How does a small helical protein grip a surface that mixes oily side chains with positive charges and exposed backbone? It has to cover the nonpolar parts without stranding polar groups that water would otherwise satisfy. The target here is a small nuclear ribonucleoprotein Prp3 C-terminal domain-containing protein from Agaricomycetidae, and the binder is a 63-residue minibinder.

Target: MLHEEVSFGSTGLPHSTEPQVTDSRIHYHALLTSHHIASPTKRRLMQQWSSDLGITGFAKVGYPGIIYAEGRQESVEEFVANIKAMQWLALRVRFIEPTELNDSVGSRSGRWLELQKIGEVLEQMRKRDRESLITDLGIGRSSKQ

Starting binder: QSDLMEAFLNMSDKEQKRFFKLYRRLSKRGEASDDMRRVYRFFENLTGGYDFESWLNSDDDDD

Backbone model:
């Protein structure tokens, strides 16, 4: 409960500046993995939800399944909640967290890709300078905390 | 990063299943290489699952 109190205005506590109550500039991303993604219904729904919510990202179909989504906090949280509500053999939410806003996100809002190989995932993440989020997970270097 | 890992990253689902069926057979005989084990661990970490045998024996595309 006490972790996402990210606020310039409110955390600055003694400041008399007006609080920035709408901080939609905070960009979020999420990474999910599953054993595989094959269902045409699930693939269509993810594409539709990405459009409805203004999510940019991709699903790597096949085995393993990898889902990466970026957007506004509320949109990313709803996107993940929608995915979790479907039935999966094994679905893991690896993270849902703030990240740096990227110009490509602004210029390609709502773009959803379907990828077929893990190498394509790495290429997409390299374009975002976030390749380590996949490689560290795959090689088991979770030195987090 | 080995040449085997790079090849794996570009495999299709069918090629991955074929690779892991071979890995299973070699591993049972103590003959799986370190590179093959590294690829298996990478895959296992990404899938988050330990249902390896169920997947290898599955021939449906139901997720």
């Amino acid at each position: 409960m006490l972790h996402e109190e990210v606020s310039f205005g409110s955390t600055g506590l003694p400041h008399s500046t007006e609080p920035q109550v709408t901080d939609s500039r905070i960009h979020y991303h999420a990474l999910l993995t599953s054993h595989h993604i094959a269902s045409p219904t699930k693939r269509r729904l993810m594409q539709q939800w990405s459009s409805d919510l203004g999510i940019t990202g991709f699903a790597k179909v096949g085995y393993p399944g990898i889902i990466y989504a970026e957007g506004r906090q509320e949109s990313v949280e709803e996107f993940v909640a929608n995915i979790k509500a479907m039935q999966w053999l094994a679905l893991r939410v690896r993270f849902i967290e703030p990240t740096e806003l990227n110009d490509s996100v602004g210029s390609r809002s709502g773009r959803w890709l379907e990828l077929q190989k893990i190498g394509e995932v790495l290429e997409q993440m390299r374009k975002r300078d976030r390749e380590s989020l996949i490689t560290d997970l795959g090689i088991g270097r979770s030195s987090k905390q | 990063q080995s040449d085997l890992m790079e090849a794996f990253l570009n495999m299709s689902d069918k090629e991955q299943k074929r690779f892991f069926k071979l890995y299973r057979r070699l591993s049972k005989r103590g003959e799986a290489s370190d590179d093959m084990r590294r690829v298996y661990r990478f895959f296992e970490n990404l899938t988050g699952g330990y249902d390896f045998e169920s997947w290898l024996n599955s021939d449906d595309d139901d997720d």

All structures and binding outcomes here are computed estimates, and none has been measured. Each variant mutates the baseline, the best binder so far, and is compared with it.

Will the target be bound less tightly after D51→S?

Prediction: no, about equally tightly. This loop aspartate only grazes the target's H35, and serine makes no lasting contact, so there seems little to lose. The baseline stays.

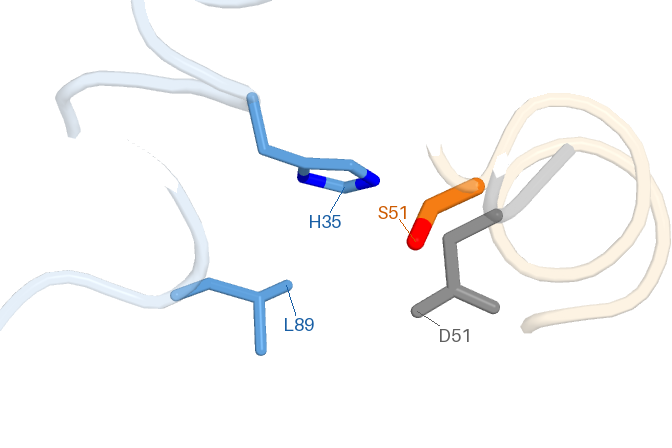
D51→S near the target's H35 and L89, with the old side chain gray, the new one orange and target residues blue. These views use one predicted model apiece and draw its polar contacts as dashes; the text counts only contacts that most of the models share.

Would N10→D help or hurt the interaction?

Prediction: help. Asparagine in helix 1 hardly reaches the target's K117, whereas aspartate forms a salt bridge and a backbone hydrogen bond with it. Adding a complementary charge at nearly the same size probably explains the gain. D10 joins the baseline.

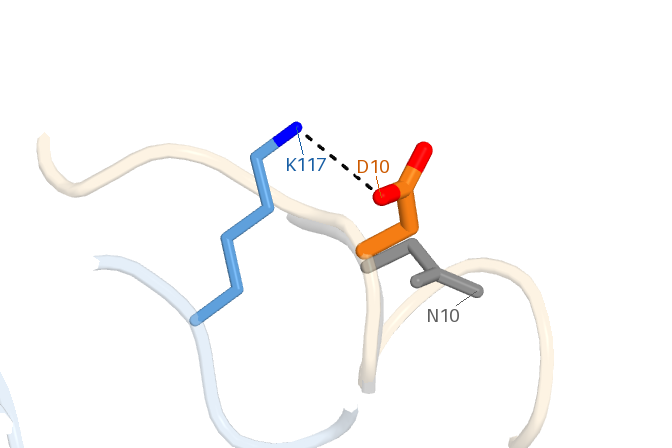
N10→D beside the target's K117.

Would F43→I with T47→V count as affinity maturation?

Prediction: no, it erodes affinity. In helix 3, isoleucine keeps phenylalanine's contacts with the target's Y63 and P64, while valine keeps P64 but trades H35 for Y63. Farther away, the binder's F8 and L9 lose the target's I118 and L122, respectively. The pair may seat helix 1 less well, and is dropped.

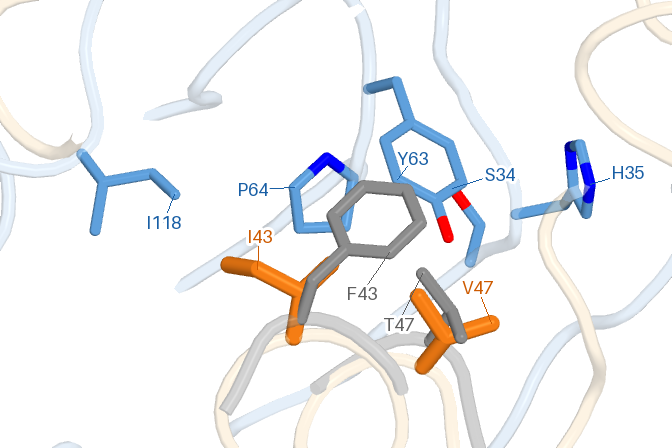
F43→I and T47→V near the target's H35, Y63, P64 and I118.

What do K28→S and L46→F do to binding?

Prediction: improvement. Position 28 in helix 2 has no steady target contact either way. In helix 3, phenylalanine gives up leucine's contacts with the target's T33, L137 and G138, keeps P64 and I118, and adds I66. The binder shifts, bringing its F42 and F43 against I118 too. The ring plausibly suits this nonpolar patch, though the pair alone cannot prove it. Both mutations carry forward.

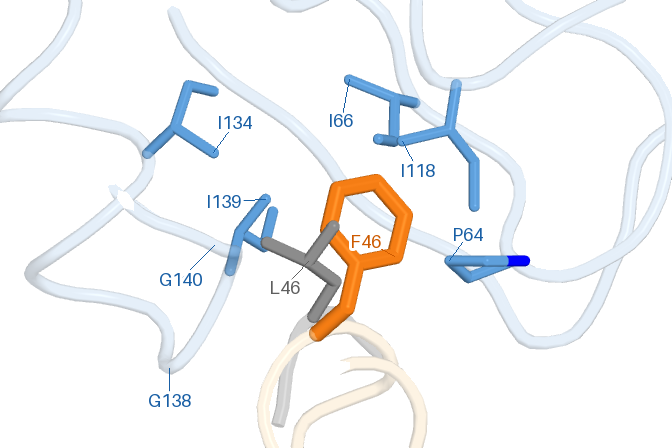
L46→F among the target's P64, I66 and I118, with the old binder laid onto the new pose.

Should you expect F46→L to leave binding intact, or change it?

Prediction: change it, much for the worse. Leucine keeps the target's I118 but leaves P64 and I66 for L137 and G138, and the binder's Y50 loses its hold on the target's T33. Since S28 remains, this isolates the value of phenylalanine, which appears to position the neighboring loop as well. F46 stays.

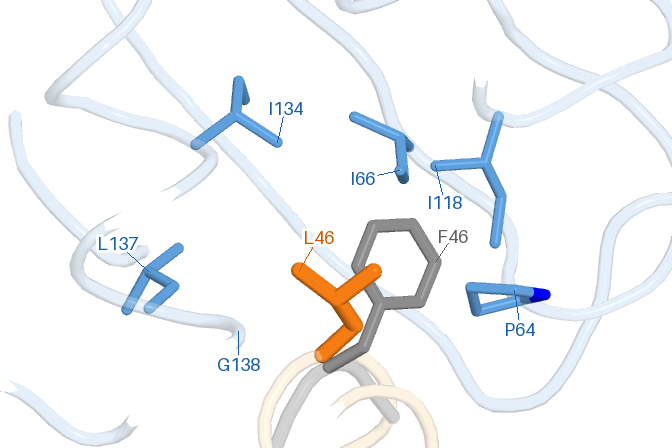
F46→L among the target's P64, I66, I118 and L137.

Will the target be bound less tightly after F46→L with Y50→P?

Prediction: yes, far less tightly. Leucine again misses the target's P64 and I66. The loop tyrosine hydrogen-bonds to the target's T33 and Y63 and lies against S34, H35, A90 and R92, while proline holds none of them. Because F46→L is costly alone, proline's share is unclear. Neither is kept.

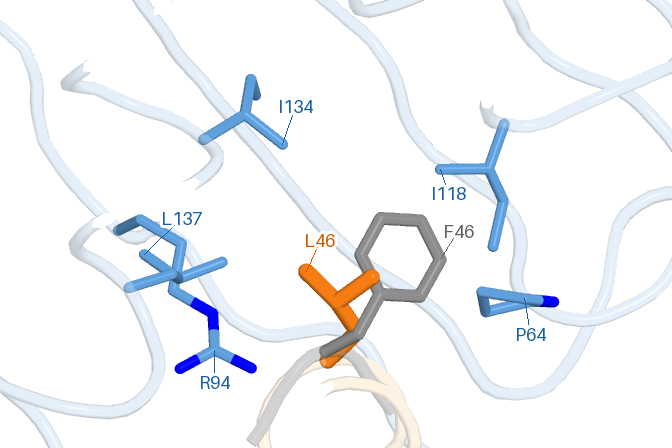
F46→L near the target's P64, I118 and L137.

Would Q16→L with D63→T help or hurt?

Prediction: hurt, badly. Q16 in helix 2 skims the target's Y63 and I118, and the binder's terminal D63 rests on the target's A38. The variant has no reliable modelled placement, which such modest contacts do not explain. The baseline stands.

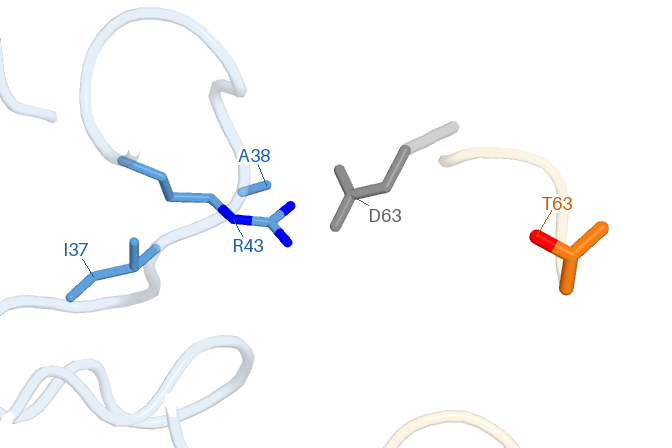
D63→T near the target's I37, A38 and R43, overlaid on the baseline pose.

Would G48→I be an affinity-maturing change?

Prediction: no, affinity falls sharply. The glycine just after helix 3 brushes the target's R92, R94 and L137, and with isoleucine no convincing complex emerges. A branched side chain may crowd this spot or forbid a turn that glycine allows. G48 stays.

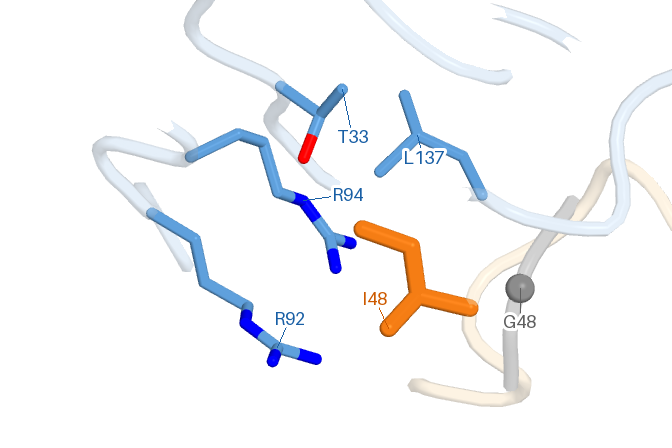
G48→I near the target's T33, R92, R94 and L137, overlaid on the baseline pose.

What is the consequence of L9→E with N45→Q?

Prediction: a steep decline, with no trustworthy binding arrangement. L9 in helix 1 nestles against the target's I118 and L122 and makes a backbone hydrogen bond with G119. N45 in helix 3 only skirts the target's L137, G138 and I139. Putting charge on a nonpolar patch is the likelier culprit, but neither mutation is tested alone. Both are discarded.

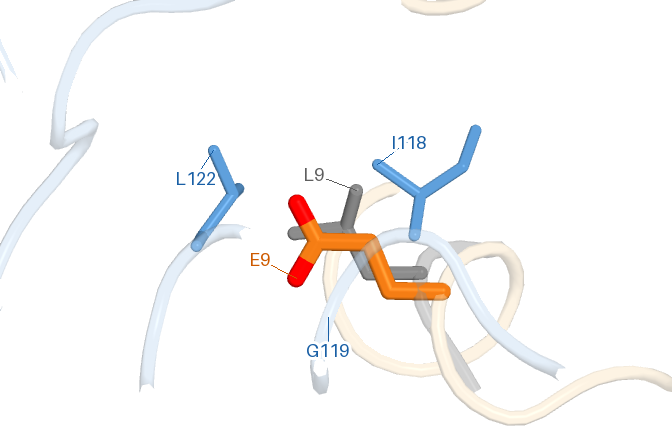
L9→E beside the target's I118, G119 and L122, overlaid on the baseline pose.

Should D13→M with Y50→D leave binding intact?

Prediction: no, it becomes much weaker. In helix 2, methionine replaces aspartate's hydrogen bond to the target's Y63 backbone with packing on A38, G62 and Y63. Aspartate at 50 retains none of tyrosine's contacts. The binder shifts, losing the target's L122 and the K117 salt bridge. Removing the tyrosine may unseat it, though methionine could contribute. The baseline holds.

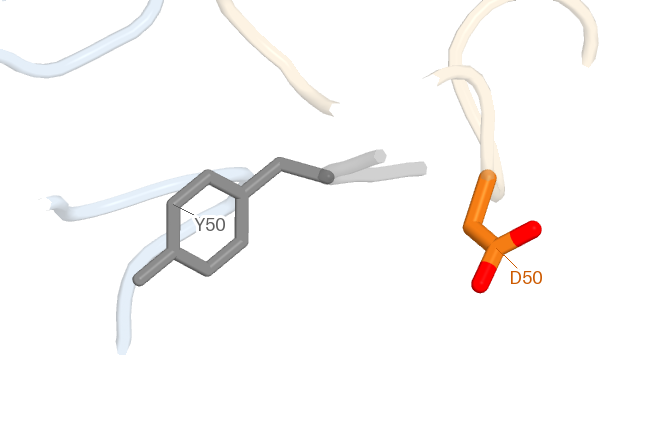
Y50→D, with no target residue close enough to draw.

Will the target be bound less tightly after T47→I with D51→E?

Prediction: yes, far less tightly. T47 sits against the target's Y63 and P64, and D51 now makes a backbone hydrogen bond with the target's H35. Both replacements are larger and might crowd the site, but the variant's placement is too uncertain to tell. Neither carries forward.

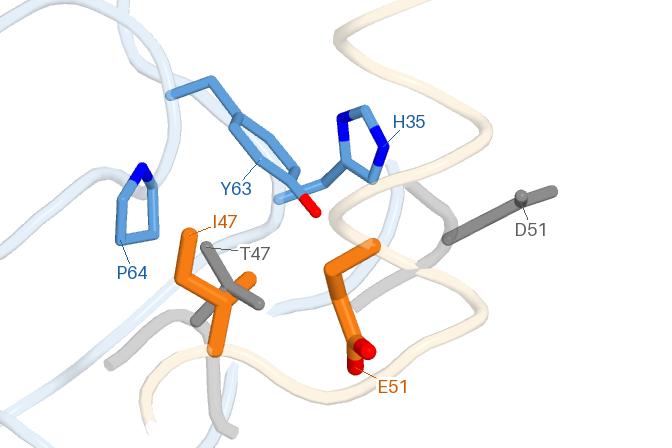
T47→I and D51→E near the target's H35, Y63 and P64, overlaid on the baseline pose.

Would N45→A with T47→S help or hurt?

Prediction: help. Alanine settles against the target's I139, which asparagine only grazed. Serine preserves threonine's packing on the target's Y63 and P64 and adds a hydrogen bond to Y63, while the binder's G48 gains a backbone hydrogen bond to the target's R94. Smaller side chains may let helix 3 fit more snugly, though the credit cannot be divided. Both enter the baseline.

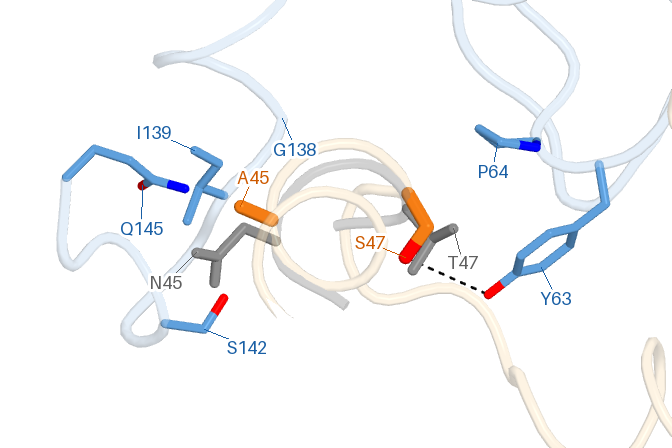
N45→A and T47→S beside the target's Y63, P64 and I139.

Would D13→G mature affinity?

Prediction: no, affinity stays about flat. Glycine gives up aspartate's contact with the target's G62 and its hydrogen bond to the Y63 backbone. That bond may barely repay the cost of taking a carboxylate out of water. D13 remains.

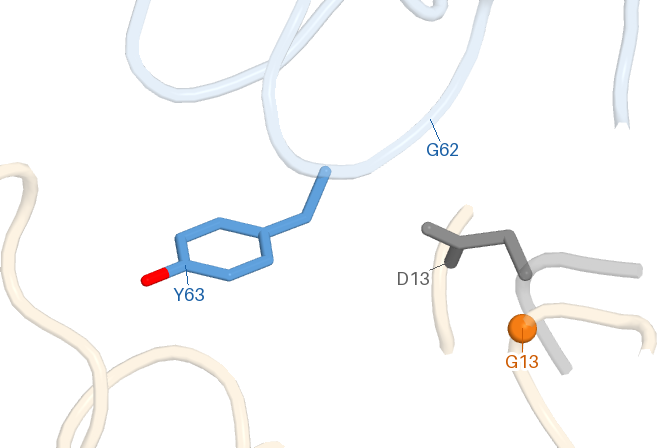
D13→G beside the target's G62 and Y63.

How does binding respond to Y50→F with D51→E?

Prediction: a severe decline, leaving no dependable docked structure. Phenylalanine lacks the hydroxyl that tyrosine can offer the target's T33, and glutamate lengthens the residue whose backbone bonds to the target's H35. D51→E also appears with T47→I, so the missing hydroxyl cannot take the blame alone. The pair is dropped.

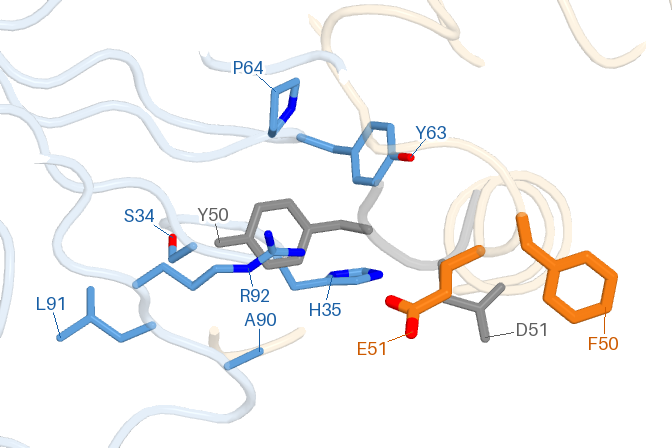
Y50→F and D51→E near the target's S34, H35, Y63 and A90, overlaid on the baseline pose.

Should you expect D63→K to leave binding intact?

Prediction: no, binding weakens. The terminal aspartate lightly touches the target's A38 and P40, while lysine finds no steady partner, and the binder's G48 loses its bond to the target's R94. Lysine may be unwelcome near the target's K42 and R43, but the contacts do not settle this. D63 stays.

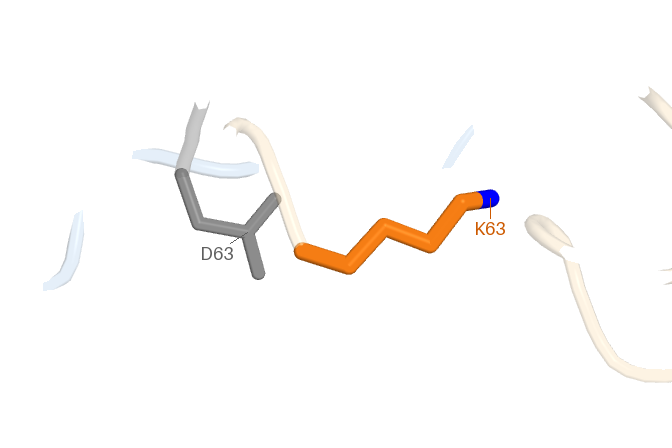
D63→K, with no target residue close enough to draw.

Will the target be bound less tightly after F42→W?

Prediction: no, about equally tightly. Either ring in helix 3 lies against the target's I118. The binder's F43 gains the target's P64, but F8 loses I118 and G48 loses R94, so the changes may cancel. F42 is retained.

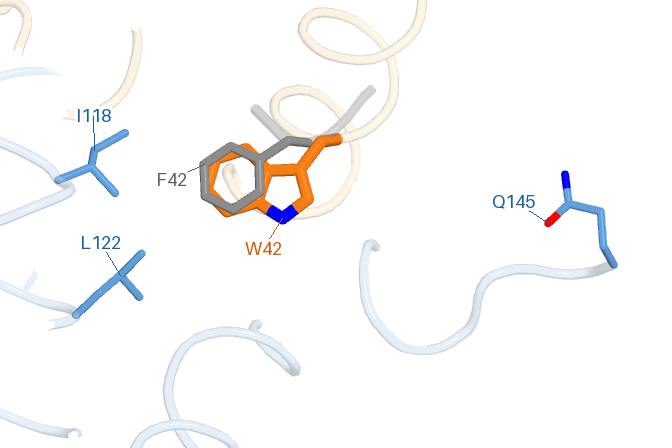
F42→W near the target's I118 and L122.

The best design carries N10→D, K28→S, N45→A, L46→F and T47→S. It is predicted to bind far better than the start, with a confidently modelled interface.

Final binder: QSDLMEAFLDMSDKEQKRFFKLYRRLSSRGEASDDMRRVYRFFEAFSGGYDFESWLNSDDDDD

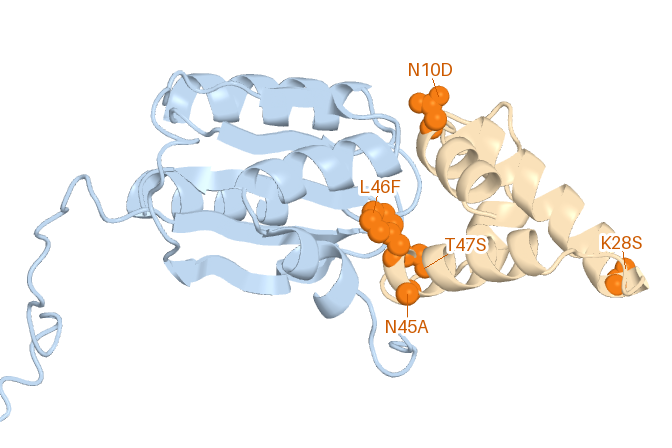
The final complex, with the target pale blue, the binder pale orange and side chains that differ from the start as orange spheres.

So what does this target want? The predictions favor nonpolar cover for its I118 and L122, supplied by the binder's F8, L9, F42 and F43, and especially phenylalanine at 46, reaching the target's P64 and I66. They favor aspartate at 10 opposite the target's K117, small residues at 45 and 47 as a pair, and glycine at 48. The binder's Y50 links the target's T33, H35 and Y63, and is worth keeping, although it is never mutated alone.

The predictions argue against leucine at 46, isoleucine at 48 and lysine at 63. On evidence from paired mutations only, they also discourage charge at 9, valine or isoleucine at 47, glutamate at 51 and threonine at 63.